Q: The target is an acylphosphatase from Bilateria, with this sequence: MLCHFSIPCVSDSMATGSGNVGSKETTNVSFVSCDFEVFGTVQGVFFRKHTQKEATKLNLVGWVKNASSGTVQGHMEGRKDNINKMKTWLRTTGSPKSKITKADFSNEKTITQLNGTSFNVNK

The starting design is a 73-residue minibinder: WREFYSERELERKKERAMRFLEKGDDDARGMKRIIERYERLVRLYRRKGGSDRELRRYLREYQELIEAVLRSM

Structure prediction before any mutation:
Amino acid sequence: MLCHFSIPCVSDSMATGSGNVGSKETTNVSFVSCDFEVFGTVQGVFFRKHTQKEATKLNLVGWVKNASSGTVQGHMEGRKDNINKMKTWLRTTGSPKSKITKADFSNEKTITQLNGTSFNVNK
Amino acid sequence: WREFYSERELERKKERAMRFLEKGDDDARGMKRIIERYERLVRLYRRKGGSDRELRRYLREYQELIEAVLRSM
């Protein structure tokens, strides 16, 4: 880490304390953006509503929809740890009566700003 | 390890779940049909005095379906 390793360019007024300012890396917050597609018995079982609920709980933004192919598709952005938790949920949990056979994730990238303020169900 | 609800509790929960489903997207319509099918099986189970092992399994599934709807509200 540049600030951690060698770059004492941090102003004392910005450091805010005499101690360790462990939140400096959080002022350069990066997020993860990715798309997902979930396969199985995932339509007609409130999967989209539960996806919205879980994503909102994890402070993710994005959207989810039913695809004409019978899958559930969407997009999500947020902190990496919460994206990883959401991936696990999409692979293993889903809605109470869903049966998930697999979840695919694609177009994963690091972004510096979220593209939205909420997680929405699209039709 | 889910316990059976009393008949009164189950009816109250079912009424709440069905009220939610009346606002009806495709998820709600599908779930409503499944719950109504199991309701008929549960009525048969209760008419037999609760002695039929297969119909007791349908009561458990019926309660789980109602709970799934309530968790989706």
């Amino acid at each position: 880490m540049l600030c951690h390793f060698s770059i004492p360019c941090v102003s004392d007024s910005m450091a805010t304390g005499s101690g360790n300012v462990g939140s400096k890396e959080t002022t350069n917050v990066s997020f993860v953006s990715c798309d997902f597609e979930v396969f199985g018995t995932v339509q007609g079982v409130f999967f989209r509503k539960h996806t919205q609920k879980e994503a909102t709980k994890l402070n993710l933004v994005g959207w989810v929809k039913n695809a004409s192919s019978g899958t559930v598709q969407g997009h999500m952005e947020g902190r990496k740890d919460n994206i990883n938790k959401m991936k696990t949920w999409l692979r293993t949990t889903g809605s109470p009566k869903s049966k998930i056979t697999k979840a695919d994730f694609s177009n994963e990238k690091t972004i510096t700003q979220l593209n939205g303020t909420s997680f929405n169900v699209n039709k | 390890w889910r316990e059976f609800y009393s008949e009164r509790e189950l009816e109250r929960k079912k009424e709440r779940a069905m009220r939610f489903l009346e606002k009806g997207d495709d998820d709600a319509r599908g779930m409503k049909r499944i719950i109504e099918r199991y309701e008929r099986l549960v009525r048969l189970y209760r008419r037999k005095g609760g002695s039929d092992r297969e119909l007791r399994r349908y009561l458990r599934e019926y309660q789980e379906l109602i709970e799934a709807v309530l968790r989706s509200m």

Where do they meet?

A: The binder's three helices gather around two target loops, one carrying Gly44, Val45 and Phe46, the other Pro96 and Lys97. A neighbouring target helix contributes Arg48, His50 and Lys53. All structures and binding outcomes here come from a model; none is measured.

Q: With the starting design as the template, what does D26T do?

A: Asp26, in the binder's second helix, forms a salt bridge with target Arg48. Computed binding goes down sharply, and the model cannot place the mutant reliably. Threonine has no charge to pair with arginine, which probably contributes.

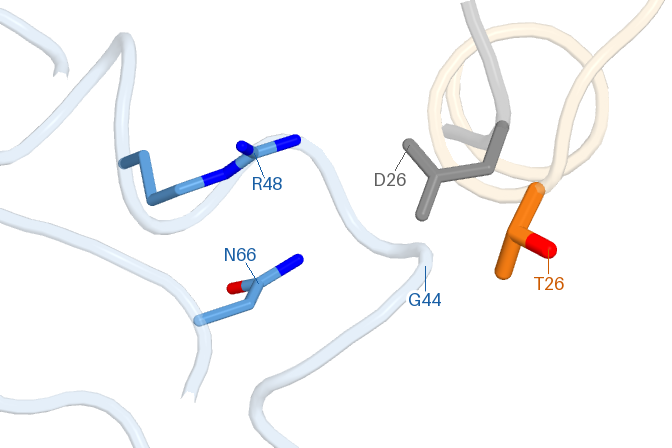
D26T near target Gly44, Arg48 and Asn66, with the old side chain gray, the new one orange and target residues blue. The close-ups each come from a single predicted structure, whose polar contacts are dashed; only those that persist from model to model count as bonds in the text.

Q: What about M31L, in the same helix?

A: Met31 rests against target Phe46. By the model, the mutant is far less likely to bind, and its position is uncertain. Leucine is also hydrophobic, but its shorter, branched shape may not follow the ring as flexible methionine does.

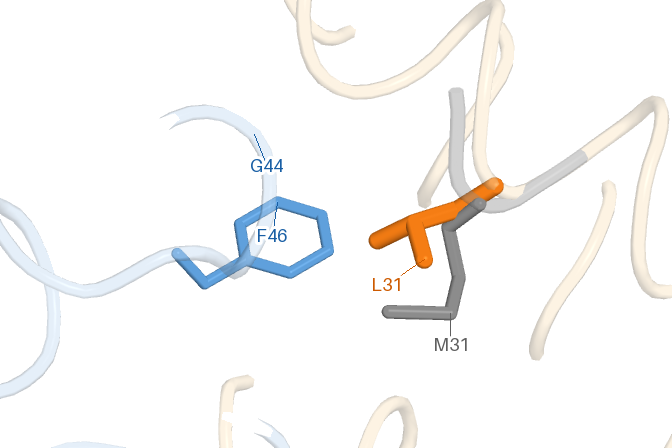
M31L overlaid on the template's pose, with target Gly44 and Phe46.

Q: And S72H, at the end of the third helix?

A: Ser72 touches target Phe46 and His50 and hydrogen-bonds to the latter. Computed binding goes down steeply, with no dependable binding mode. A histidine ring may be too bulky for the space serine occupies.

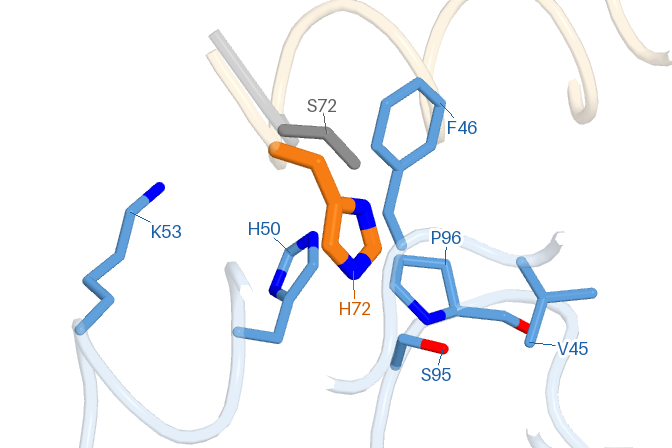
S72H overlaid on the template's pose, near target Phe46, His50 and Lys53.

Q: What happens with R71K, next door?

A: Arg71 lies against target Pro96, and its backbone hydrogen-bonds to target Lys53. Computed binding goes up, and this mutant becomes the template. Lys71 still meets Pro96, the hydrogen bond drops out, and binder Ala68 now touches target Lys97. The slimmer side chain may let the helix settle closer to that loop.

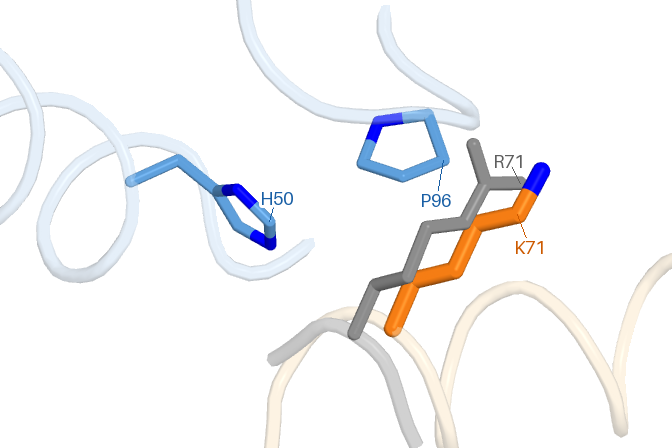
R71K with target His50 and Pro96.

Q: How does L21N fare?

A: Leu21, in the first helix, sits against target Phe46. The mutant is much less likely to bind, by the model, which finds no convincing placement. A small polar amide is presumably a poor cover for an aromatic ring.

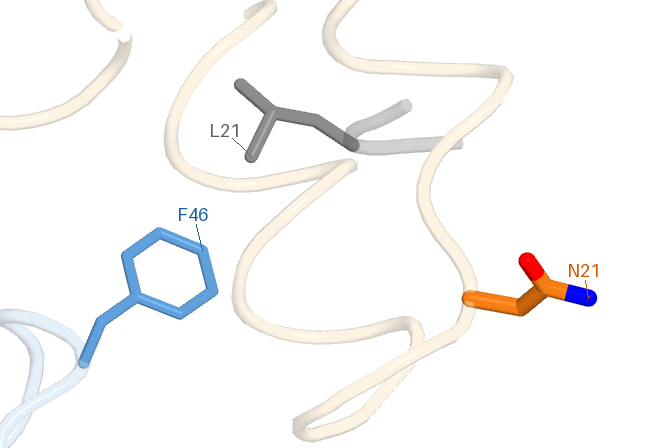
L21N overlaid on the template's pose, with target Phe46.

Q: What about D27Q with L65H?

A: Asp27, in the second helix, hydrogen-bonds to the target's Gly44 backbone, touches Gly44 and Phe46, and pairs with Arg48. Leu65, in the third, only grazes target Lys97. Computed binding goes down a long way, leaving the arrangement unresolved. Losing aspartate's charge and short reach is a plausible cause, but the two mutations cannot be separated.

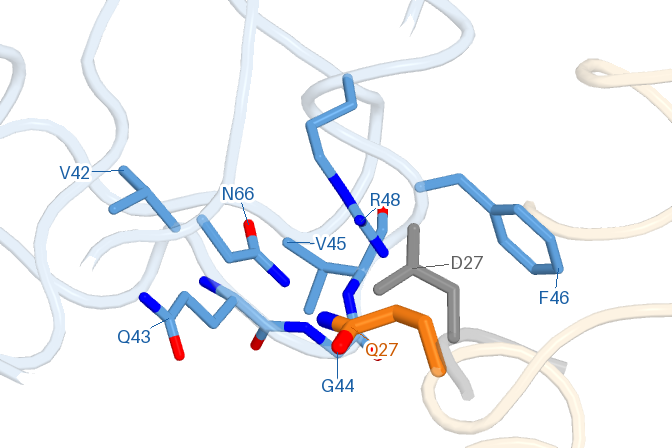
D27Q overlaid on the template's pose, near target Gly44, Val45, Phe46 and Arg48.

Q: And S72D?

A: Ser72 still touches target Phe46 and hydrogen-bonds to His50. By the model, this mutant is far less likely to bind, and no trustworthy complex emerges. Aspartate might seem suited to the target's nearby lysines, but together with S72H this suggests that the site needs something small and neutral.

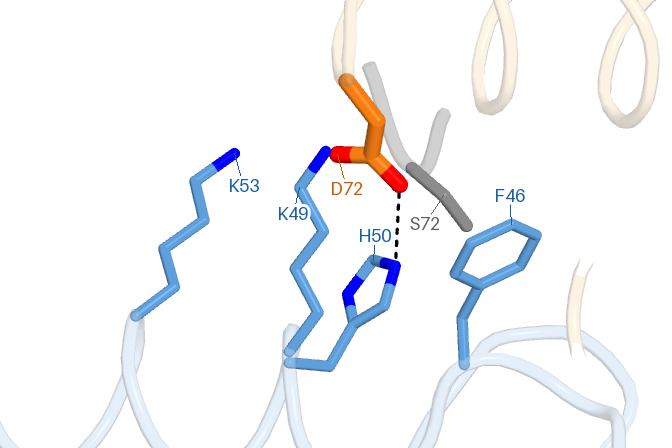
S72D with target Phe46, Lys49, His50 and Lys53.

Q: What do F4L and I34R do together?

A: Neither Phe4, in a binder loop, nor Ile34, in the second helix, touches the target consistently. Computed binding goes up, and both mutations enter the template. Leu4 stays out of contact, while Arg34 lies near target Lys97, a normally unfavorable pairing of like charges. Binder Ser72 gains a hydrogen bond from its backbone to target Lys49 and stops packing against His50. These contacts do not readily explain the gain, and neither mutation can be credited alone.

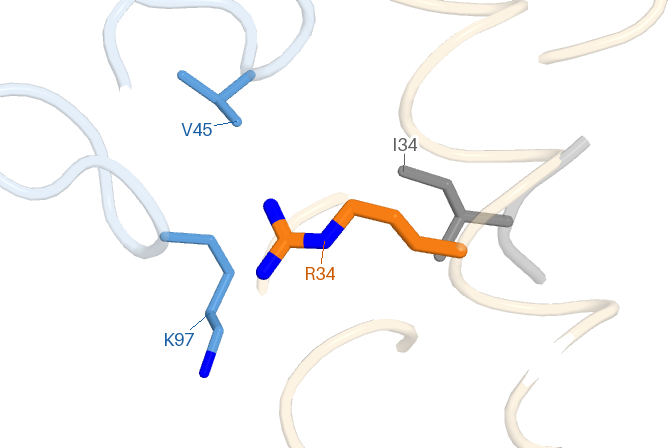
I34R with target Val45 and Lys97.

Q: What about G30S?

A: Gly30, in the second helix, just brushes target Gly44. The mutant is more likely to bind, by the model, and takes over as the template. Ser30 fits against Gly44 and hydrogen-bonds to its backbone. Glycine leaves the target's main chain exposed, so a short hydroxyl side chain probably finds a partner without crowding.

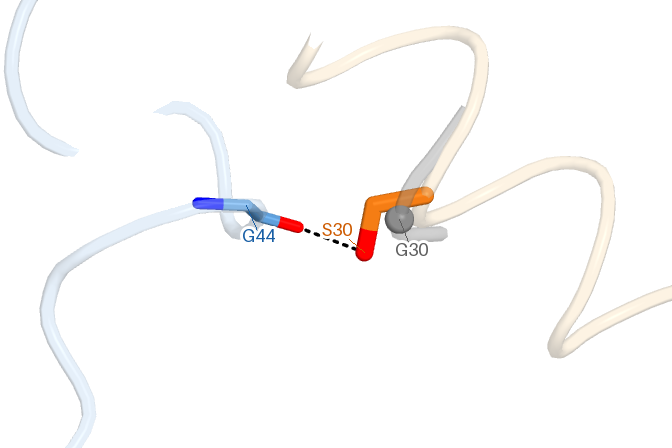
G30S with target Gly44.

Q: And A68L, in the third helix?

A: Ala68 nestles against target Pro96 and Lys97. Computed binding goes down heavily. Leu68 keeps those neighbours and reaches target Val45 and Phe46, but binder Phe20 loses Phe46, Asp26 loses Arg48, and Asp27 loses its hydrogen bond to the Val45 backbone. The added bulk seems to lever the other helices away.

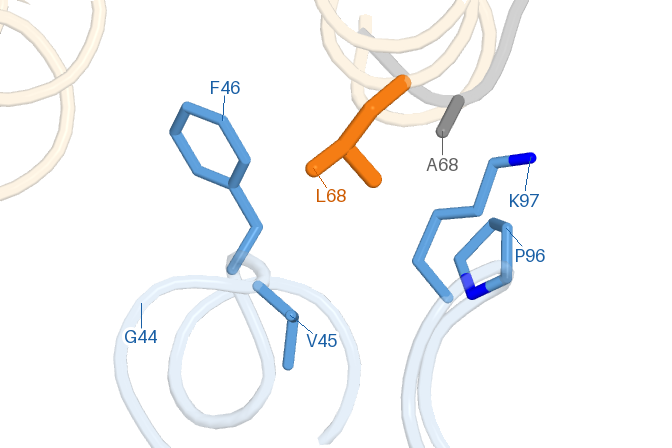
A68L with target Val45, Phe46, Pro96 and Lys97.

Q: How about D27F with M31Q?

A: Asp27 here bonds to the backbone of target Gly44 and Val45 and pairs with Arg48, while both it and Met31 touch Phe46. By the model, binding is far less likely, and the placement is unreliable. Phenylalanine cannot make aspartate's polar bonds, and glutamine brings a polar group to the target's ring. Either could be responsible.

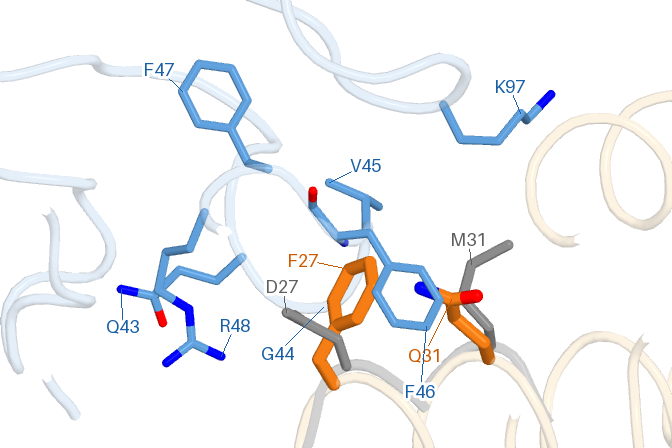
D27F and M31Q overlaid on the template's pose, near target Gly44, Val45, Phe46 and Arg48.

Q: What does D26P do?

A: It replaces the aspartate paired with target Arg48. Computed binding goes down, and Pro26 makes no lasting contact. As with threonine, the missing charge is the likely cost. The drop is milder this time, perhaps because proline suits the start of a helix, though the template also differs.

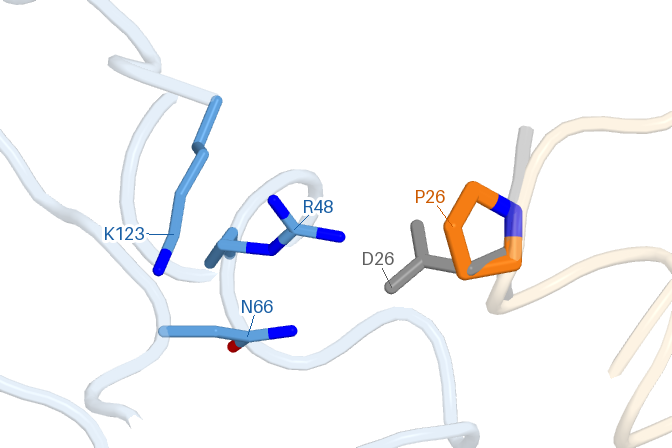
D26P with target Arg48, Asn66 and Lys123.

Q: And A68M?

A: The template's Ala68 lies against target Pro96 and Lys97. The mutant is much less likely to bind, by the model, and has no well-defined position. Methionine is more flexible than leucine, but apparently still too large.

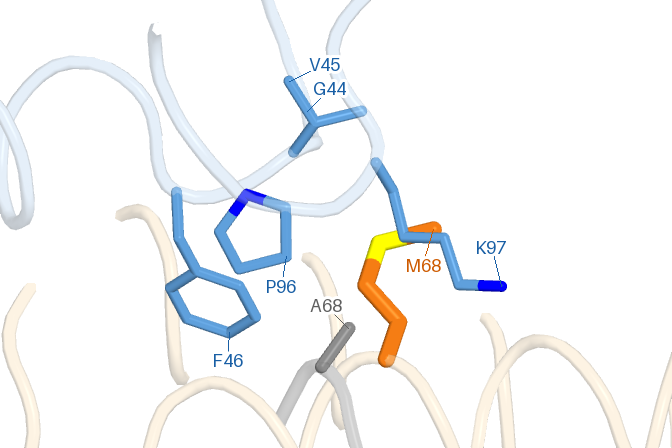
A68M with target Val45, Phe46, Pro96 and Lys97.

Q: What happens when S30M is combined with A68F?

A: Ser30 hydrogen-bonds to target Gly44, and Ala68 touches target Pro96 and Lys97. Computed binding goes down sharply. Met30 touches target Gln43 and Gly44 without the hydrogen bond, and Phe68 extends to Val45 and Phe46. Binder Asp27 gains a bond to target Asn66 but loses the one to Val45, Phe20 leaves Phe46, and Arg34 moves away from Lys97. The resemblance to A68L suggests crowding, although S30M may share the blame.

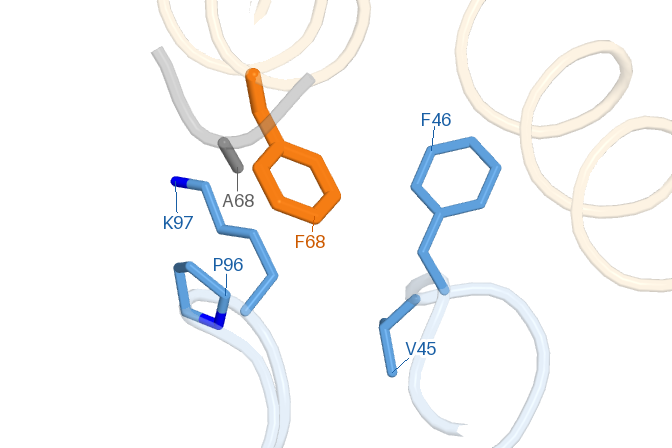
A68F with target Val45, Phe46, Pro96 and Lys97.

Q: What about R34Y with E61K?

A: Arg34 sits near target Lys97, and Glu61, in the third helix, forms a salt bridge with that lysine. The model makes this mutant less likely to bind. Neither Tyr34 nor Lys61 holds a contact with the target. Losing the salt bridge may outweigh any relief from charge repulsion, but the two effects are not isolated.

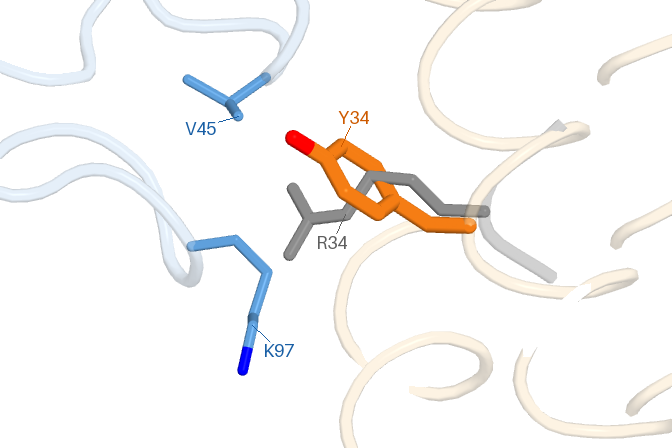
R34Y with target Val45 and Lys97.

Q: And A68T?

A: Again, the alanine is packed against target Pro96 and Lys97. Computed binding goes down by a wide margin. Thr68 touches the same residues, so the contacts do not explain the drop. Even a small branch may be too much here, and threonine is also less comfortable in a helix.

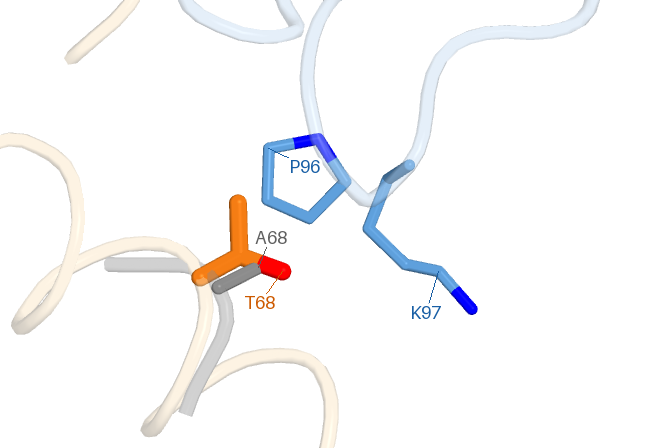
A68T with target Pro96 and Lys97.

Q: Which design comes out best overall?

A: It carries F4L, G30S, I34R and R71K, and by the model it is far more likely to bind than the starting design. Its interface is confidently predicted, with the Lys71 backbone hydrogen-bonded to target Lys53, as Arg71's is at the start.

Its sequence is: WRELYSERELERKKERAMRFLEKGDDDARSMKRRIERYERLVRLYRRKGGSDRELRRYLREYQELIEAVLKSM

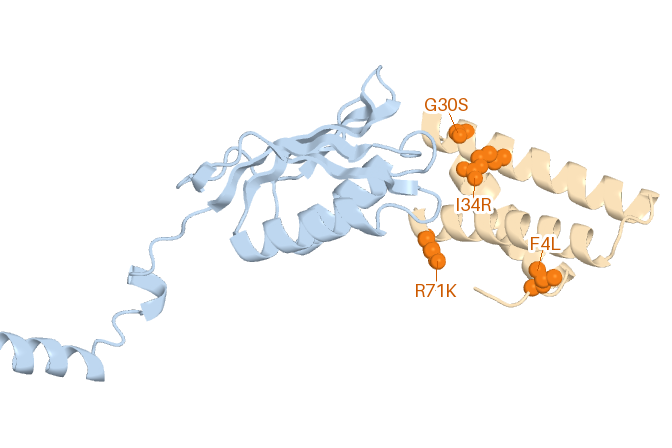
The whole final complex, with the target pale blue, the binder pale orange and side chains that differ from the start as orange spheres.

Q: What does this target want from a binder?

A: The predictions favor a hydrophobic cover for target Phe46, supplied by binder Phe20, Leu21 and Met31. Around it they favor acids facing the target's positive charges: Asp26 and Asp27 at Arg48, and Glu61 and Glu64 at Lys97, although Glu64 is never varied and Asp27 and Glu61 change only alongside other mutations. Short polar side chains, Asp27 and Ser30, suit the target's exposed backbone around Gly44.

Along the third helix, the predictions favor alanine at 68 and lysine over arginine at 71, both against target Pro96, and serine at 72 beside target His50. They count against anything bigger at 68 or 72, a polar residue at 21, even leucine at 31, and giving up the salt bridges. Extra contacts do not appear to help when they displace the rest of the interface.